The surface covered by the nanobody was mostly helical and rich in acidic side chains, with leucines and a histidine set among them. It belonged to an HTH gntR-type domain-containing protein from Bacillota. Every structure and effect described here came from a computed model of the interface, and none was confirmed by experiment.

Target sequence: MQWKLTDDRPIWTQLTEQLTERIVSGVYPLGSRMPSVRDLAAQAGVNPNTMQRALAQLETDGLVATNRTAGRTVTENADAVEHVRLSLAEDKMELYVSGMATLGYTETQAAQMLLNRRKG

Starting nanobody, numbered sequentially along the chain: QVQLQESGGGLVQPGGSLRLSCAASGFTLSKGDAYWVRQAPEKGLEWVSTIMKRRDKKYYKDSVKGRFTVSRDNAKNTLYLQMNSLKPEDAAQYYCAARLFIGGIYFTYRGQGTQVTVSS

Predicted structure:
């Protein structure tokens, strides 16, 4: 999975989202050990302090736990993952709806357009 | 200026109850997801409960389900955590947190915390 970082949004926020997507999709399985901060920062091409900020947010969100001897691990709590997955899905829907509104579409129209994409 | 201010912590006997409050200022609490996290001595942050902005859907850590209730009073811009049947394992510093998604950007806030102590 590739990092997709842009300069029009805070880097740590983009890292948080992409790390979260890896967890909720199972790329980082429940209970597994996270890659180190240094490894993640190198992979993403970012300052380790920026990656640390993103990981701290994952702890606040309940997705990652810090262990003094094992480093960071993904939570074993399925409900913690589920509530975050739903929150991200709602954020994506809100972004879609607000974007379509700037083009003059209502939420109902935007939703129907997604359904119609399958007709093709 | 954004602020989250927790209150309502204190000393309680096992089996007792406390209600934590978190007053938000500088933003509308109902426009974001709001959570409670806690930290016991020499332990990492632990997610406790979330109330989501959409439809007020509520999630709980397994060990507090049926004992804790998260709620939000939009008129007072205040998040609550009703804690019943308290156990020694619930003793911790409790933090209120919020995550807003505005214009495609995440804004995250956390308060200073309030102490909950459970002892006979």
């Amino acid at each position: 999975m590739q990092w997709k970082l842009t300069d029009d949004r805070p880097i740590w926020t983009q890292l948080t989202e992409q790390l979260t997507e890896r967890i909720v999709s199972g790329v980082y399985p429940l209970g597994s050990r996270m890659p180190s901060v240094r490894d993640l920062a190198a992979q993403a091409g970012v300052n380790p302090n920026t990656m640390q900020r993103a990981l701290a947010q994952l702890e606040t969100d309940g997705l990652v736990a810090t262990n003094r001897t094992a480093g960071r691990t993904v939570t074993e709590n399925a409900d913690a993952v589920e509530h975050v997955r739903l929150s991200l899905a709602e954020d994506k829907m809100e972004l879609y709806v607000s974007g379509m509104a700037t083009l003059g579409y209502t939420e109902t129209q935007a939703a129907q357009m997604l359904l119609n994409r399958r007709k093709g | 200026q954004v602020q989250l201010q927790e209150s309502g912590g204190g000393l309680v006997q096992p089996g007792g109850s406390l209600r934590l409050s978190c007053a938000a200022s500088g933003f509308t609490l109902s426009k974001g997801d709001a959570y409670w996290v806690r930290q016991a001595p020499e332990k990492g942050l632990e997610w406790v409960s979330t109330i989501m902005k959409r439809r007020d859907k509520k999630y709980y850590k397994d060990s507090v389900k049926g004992r804790f209730t998260v709620s939000r009073d939009n008129a007072k811009n205040t998040l609550y955590l009703q804690m019943n049947s308290l156990k020694p394992e619930d003793a911790a510093q409790y933090y209120c947190a919020a995550r807003l998604f505005i214009g495609g950007i995440y804004f995250t806030y956390r308060g200073q915390g309030t102490q909950v102590t459970v002892s006979s």

At the start, CDR2 of the binder lay along a target helix, with T50 and Y59 against target H83, M52 against L86 and S87, R54 against E90, and K53 in salt bridges with D91 and E94. Binder D33 and R99 hydrogen-bonded to target S87, while F101 and Y106 of CDR3 met target D91. Binder Y35, W47 and T108 covered a neighboring patch between target Q57 and G62. Each design carried replacements in the binder and was compared with the best one so far, called the reference.

M52→Y + R54→Y was predicted to boost binding and became the reference. In a shifted pose, the ring at CDR2 position 52 lay on target H83 and V84 instead of L86 and S87, while position 54 moved from target E90 to L86. Binder T50 lost its hydrogen bond to target H83, but binder V37 and K57 joined the interface. Broader nonpolar packing may have outweighed the loss.

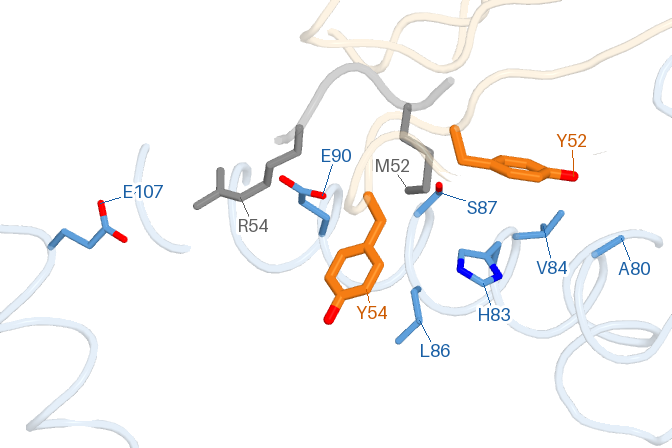
M52→Y + R54→Y near target H83, V84, L86, S87 and E90, with old side chains gray, new ones orange and target residues blue. Each close-up shows one of several predicted models, with close polar atoms joined by dashes; the discussion ignores those that don't recur across predictions.

K53→R + F107→I was predicted to bind far worse. In the reference, K53 had rested against target S87 and E90 and paired with D91, whereas F107 in CDR3 had no lasting partner. The new design could not be placed reliably on the target, so its contacts offered no explanation.

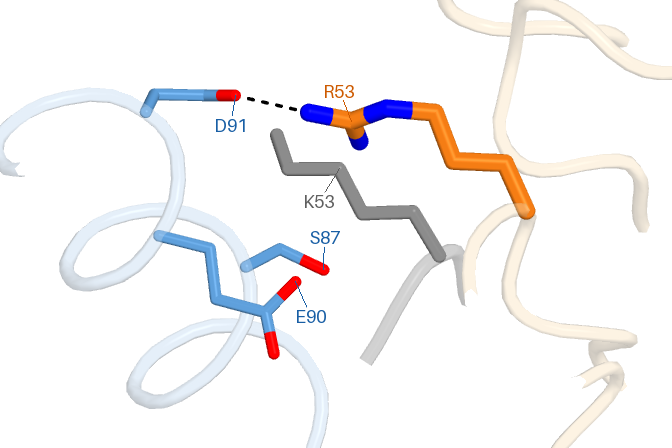
K53→R beside target S87, E90 and D91.

Y52→M + K53→R + Y54→R + Y106→A was favored by the calculation, and all four replacements were carried forward. The pose shifted again, returning M52 to target L86 and S87 and pairing R54 with target E90. R53 formed salt bridges with target D91 and E94 and a hydrogen bond to the backbone of S87, as the broad guanidinium group is well suited to do. A106 gave up the tyrosine's hold on target E17, L88 and D91 and only grazed W12 and T13. Since arginine at 53 had also appeared in the preceding design, its value probably depended on the accompanying residues.

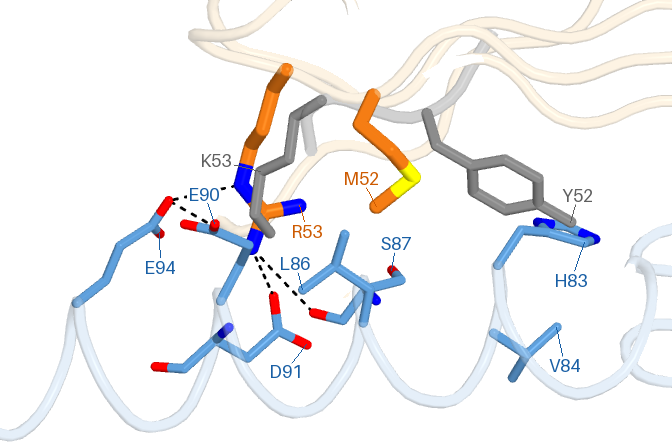
K53→R + Y52→M along target H83, L86, S87, D91 and E94.

R99→S + F101→L was predicted to diminish binding sharply. In CDR3, R99 had bonded to target S87 and D91, and F101 had covered target D91, E94 and L95. No dependable pose emerged for the smaller side chains. Removing both a positive charge and a broad ring beside this acidic stretch was a plausible cause.

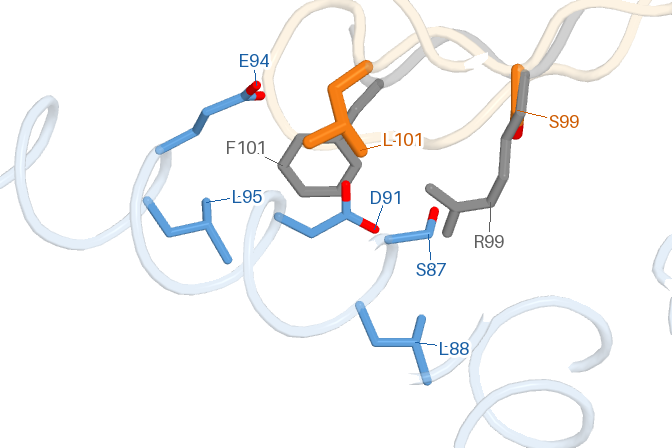
R99→S + F101→L laid onto the reference pose, near target S87, D91, E94 and L95.

The calculation strongly disfavored D33→I + Y35→R + T50→D + I105→T. Isoleucine at 33 could not keep the hydrogen bond to target S87, and position 105 left target P10. R35 did pair with target D61, and D50 still bonded to target H83, but binder R53 lost its backbone partner and R54 its salt bridge. The new ion pair apparently could not offset these losses.

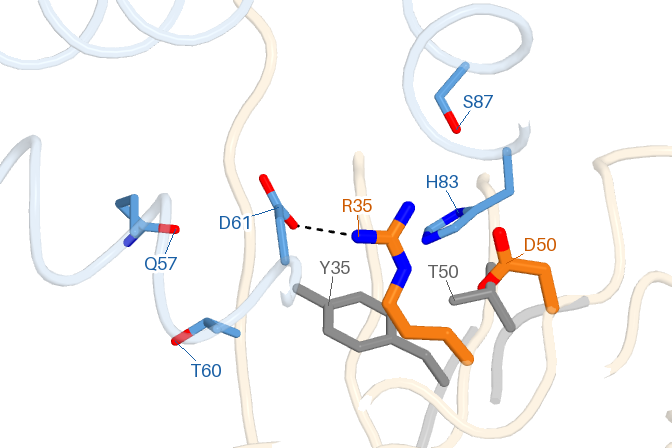
Y35→R + T50→D with target T60, D61, H83 and S87.

R55→G + K58→T left predicted binding essentially unchanged and was not kept. Neither CDR2 position engaged the target steadily before or after, which probably explained why both positive charges could be spared despite the acidic surface.

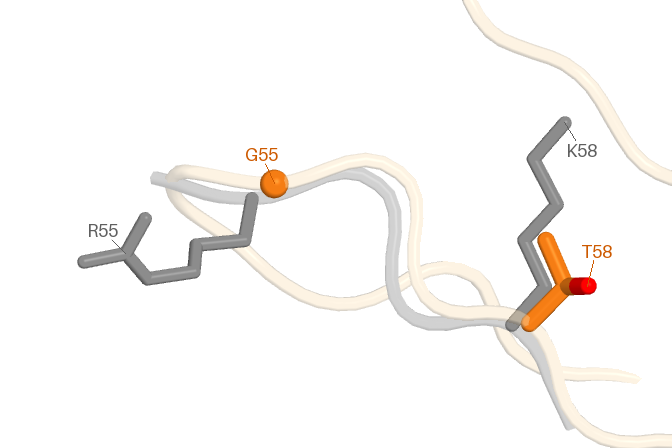
R55→G + K58→T, with no target residue close enough to be drawn.

R54→H + F101→K + A106→L + T108→L was predicted to bind about as well as the reference, which stayed in place. H54 touched target E90 without the salt bridge, while K101 left target E94 and L95 and paired with E17. L106 also reached target E17, and L108 lost a hydrogen bond to target Q57 but added contact with W12. Gains and losses may have cancelled.

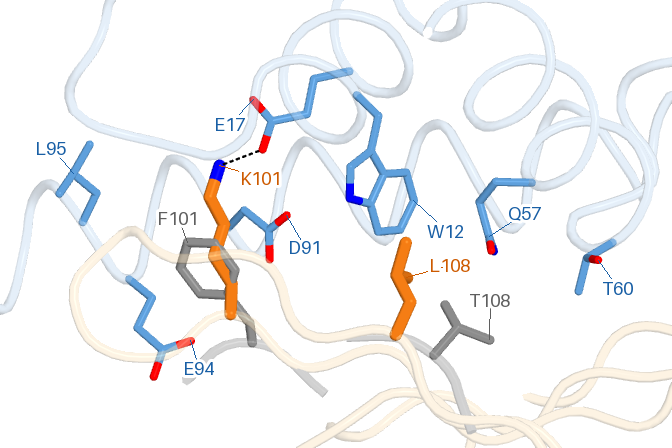
F101→K + T108→L among target W12, E17, Q57 and D91.

With R53→S + R54→I, predicted binding was greatly diminished. S53 hydrogen-bonded to target E90, and I54 lay against target L86 and E90, but the arginines' salt bridges to E90, D91 and E94 were gone. Binder D33 also came close to the like charge of target E90. Neutral side chains seemed a poor match for these clustered carboxylates.

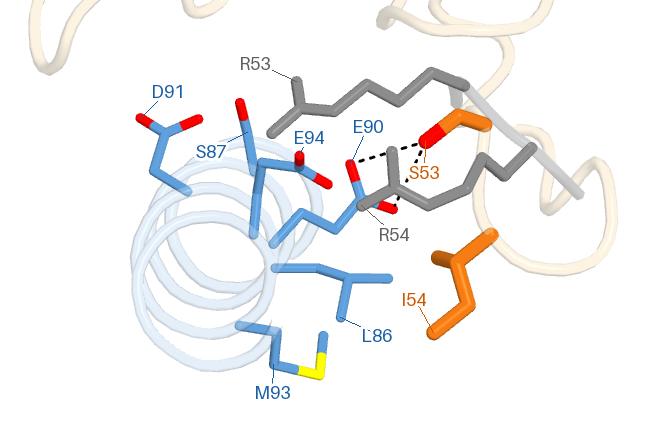
R53→S + R54→I facing target L86, E90, D91 and E94.

D33→H + Y35→Q, both in CDR1, was heavily disfavored by the calculation. The hydrogen bonds from these positions to target S87 and D61 disappeared, leaving H33 against target E90 and Q35 just brushing target H83. Binder W47 and R53 lost contacts too, suggesting that the original pair helped seat the surrounding interface.

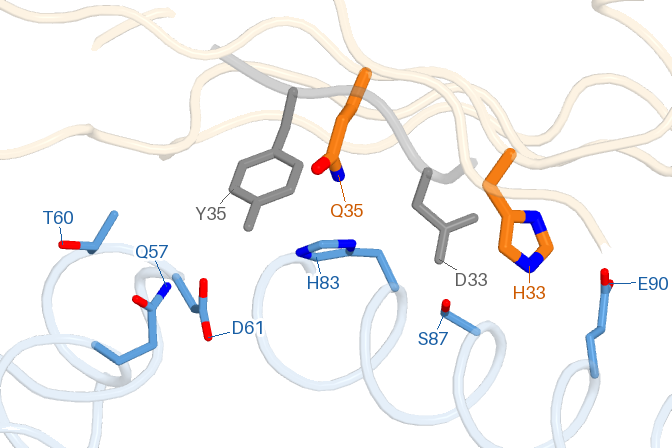
D33→H + Y35→Q near target D61, H83, S87 and E90.

For T50→Q + R54→Y, much worse binding was predicted. The longer side chain at 50 bonded to target S87 instead of H83, and Y54 lay on target D91 and E94 without the former salt bridge to E90. The pose shifted, pairing binder R55 with target E107 but pulling M52 off target L86 and setting D33 near target D91. The new alignment along the helix probably fitted less well.

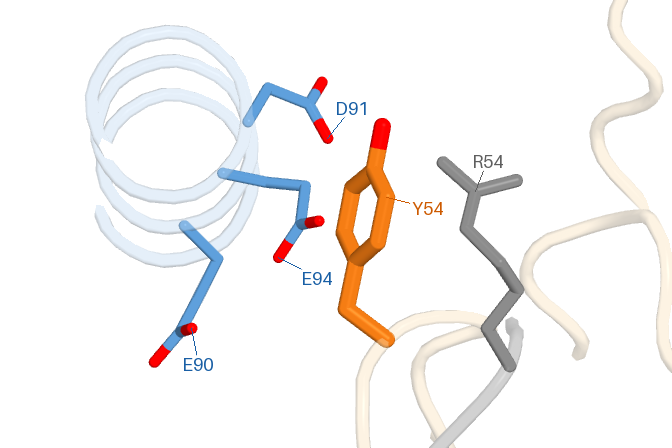
R54→Y near target E90, D91 and E94, with the old binder laid onto the new pose.

M52→S + R99→W + I105→H + A106→L was predicted to bind worse. Serine lost the methionine's contact with target L86 and S87, and W99 exchanged bonds to target S87 and D91 for a place against D61, V84 and L88. H105 found target R9 and L106 target E17, but binder R53 no longer paired with target D91. The added CDR3 contacts may have compensated only in part.

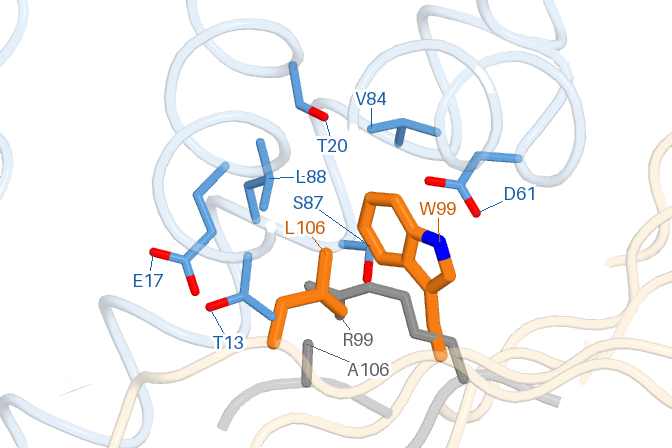
R99→W + A106→L among target E17, D61, V84 and L88.

R53→Y + A106→Y diminished computed binding by a wide margin. Y106 regained its earlier contacts with target E17, L88 and D91, but Y53 found no steady partner where arginine had engaged target S87, E90, D91 and E94. Tyrosine at 106 had been present in earlier references, so the loss at 53 seemed the likelier cause.

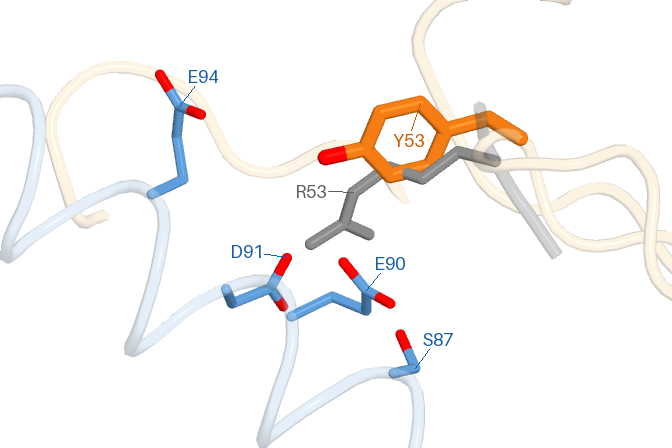
R53→Y beside target S87, E90, D91 and E94.

I102→T + F107→I was predicted to bind better and became the new reference. I107 settled against target W12, which the phenylalanine had not steadily touched, while position 102 remained out of contact. The backbone of binder A106 gained a hydrogen bond to target Q57. A smaller aliphatic side chain may have let CDR3 sit closer, although neither replacement was tested alone.

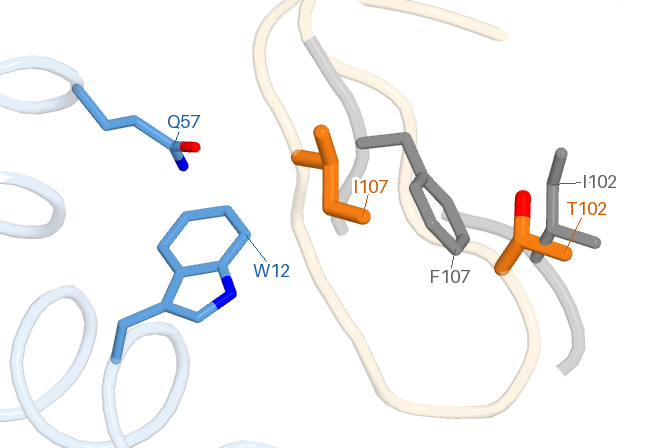
I102→T + F107→I with target W12 and Q57.

T28→P + A106→P was strongly disfavored in the calculation. Position 28 in CDR1 stayed clear of the target, but position 106 lost its backbone hydrogen bond to target Q57, and binder Y35, R53 and K57 also lost contacts. Proline lacks an amide hydrogen and restricts the backbone, and either property could have unsettled the loop.

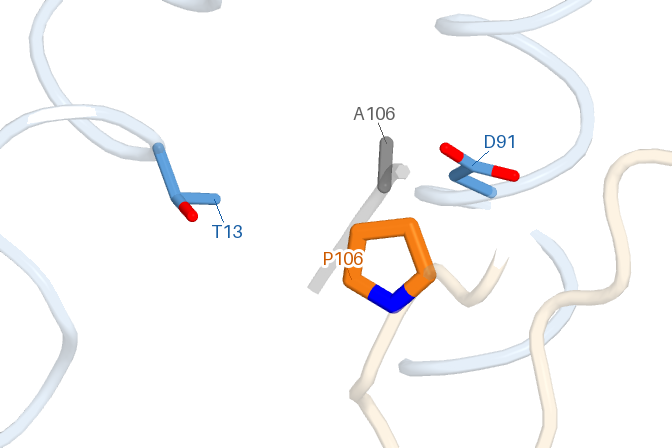
A106→P near target T13 and D91.

K57→Y + R99→K + F101→Y + T108→E was expected to diminish binding greatly. K99 kept the salt bridge to target D91, and Y101 added hydrogen bonds to it. However, binder Y57 left target L86, and E108 lost the threonine's contacts with target Q57, T60 and D61. Repulsion between the new glutamate and target D61 may have contributed.

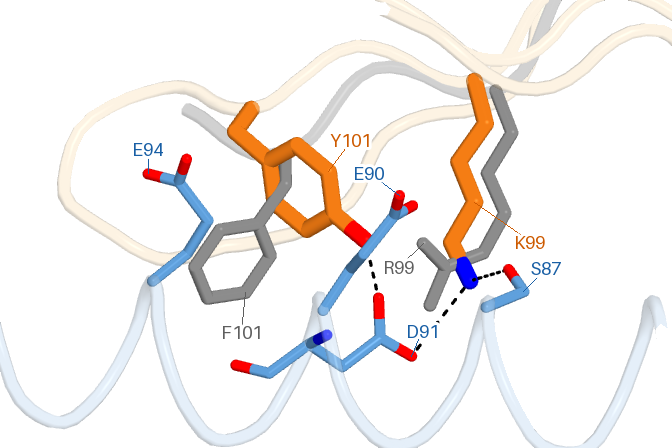
R99→K + F101→Y near target S87, E90, D91 and E94, with the old binder laid onto the new pose.

F101→K + A106→Q was predicted to bind much worse. Lysine only skimmed target D91, where the ring had covered D91, E94 and L95, and Q106 lost the backbone bond to target Q57. Lysine at 101 had been tolerated earlier, when it paired with target E17 alongside other replacements. Here it apparently found no such compensation.

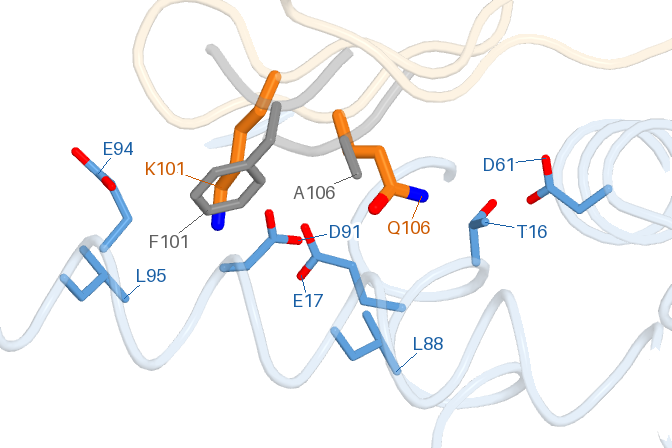
F101→K + A106→Q among target E17, L88, D91, E94 and L95.

The calculation heavily disfavored T50→Q + F101→M. Q50 kept the hydrogen bond to target H83 and added one to S87, but binder W47 lost its own bond to H83, and M52 lost contact with target S87. M101 retained only a glancing contact with target D91. Crowding at 50, the missing ring at 101, or both could have been responsible.

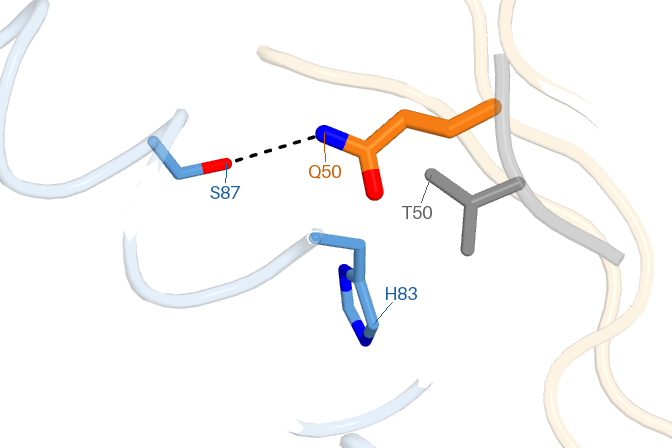
T50→Q beside target H83 and S87.

M52→D + R53→N severely diminished predicted binding. Methionine had covered target H83, L86 and S87, and arginine had paired with target D91 and E94. The design had no trustworthy pose, but adding a negative charge and removing a positive one would be expected to oppose binding to this acidic helix.

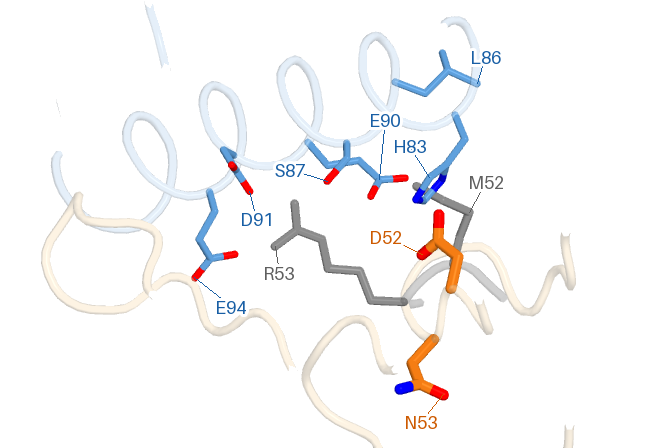
M52→D + R53→N with target H83, L86, S87, D91 and E94.

R53→K + I107→F, which restored two starting residues, was predicted to bind far worse. F107 still touched target W12, whereas K53 kept none of the arginine's contacts with target S87, E90, D91 and E94. This pointed to position 53, although lysine had formed salt bridges there in earlier references, so the preference for arginine probably depended on the rest of the binder.

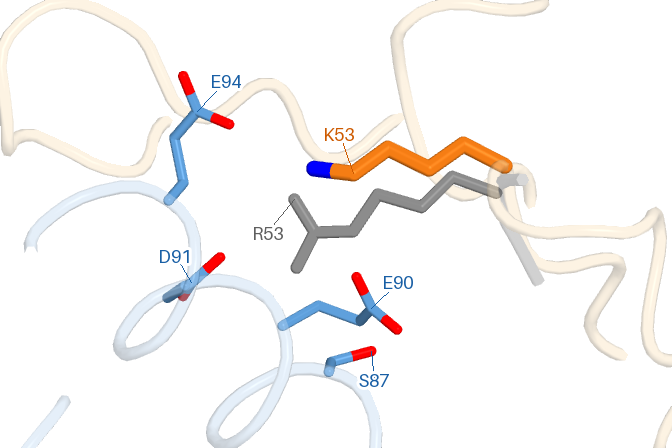
R53→K facing target S87, E90, D91 and E94.

The best design overall therefore differed from the start by K53→R + I102→T + Y106→A + F107→I. It was predicted to bind far better than the starting nanobody, with a confidently modelled interface.

Final sequence: QVQLQESGGGLVQPGGSLRLSCAASGFTLSKGDAYWVRQAPEKGLEWVSTIMRRRDKKYYKDSVKGRFTVSRDNAKNTLYLQMNSLKPEDAAQYYCAARLFTGGIAITYRGQGTQVTVSS

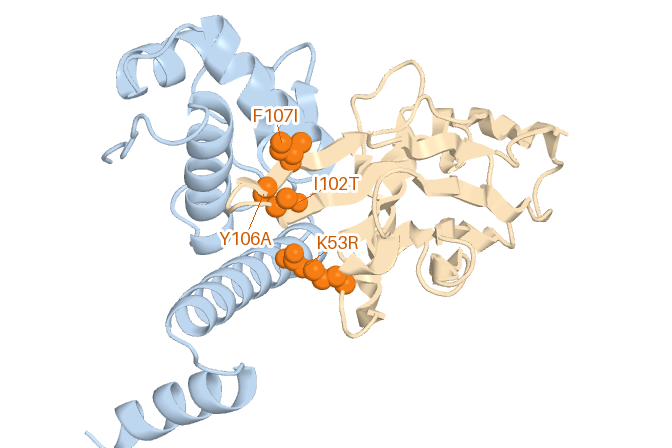
The whole final complex, with the target pale blue, the binder pale orange and side chains that differ from the start as orange spheres.

Because replacements always came in groups, the preferences of single positions remained inferences. Above all, the predictions favored positive charge directed at target E90, D91 and E94, supplied by arginines at binder positions 53, 54 and 99. The charge at 54 was dispensable in one combination, and those at 55 and 58, off the interface, mattered little. Beside the salt bridges, the predictions favored a sizeable hydrophobic side chain at binder 52, over target H83 and L86, and phenylalanine at 101, reaching target L95. Target H83 was best met by a compact threonine at binder 50, flanked by W47 and Y59, while binder D33 and Y35 suited target S87 and D61.

In CDR3, the favored arrangement had alanine at 106 with its backbone bonded to target Q57, isoleucine at 107 against target W12, and threonine at 108 bonded to target D61. The calculations argued against neutral residues at binder 53, small or acidic ones at 52, glutamine at 50, proline at 106 and glutamate at 108, and against gaining new contacts at the cost of the salt bridges along the acidic helix.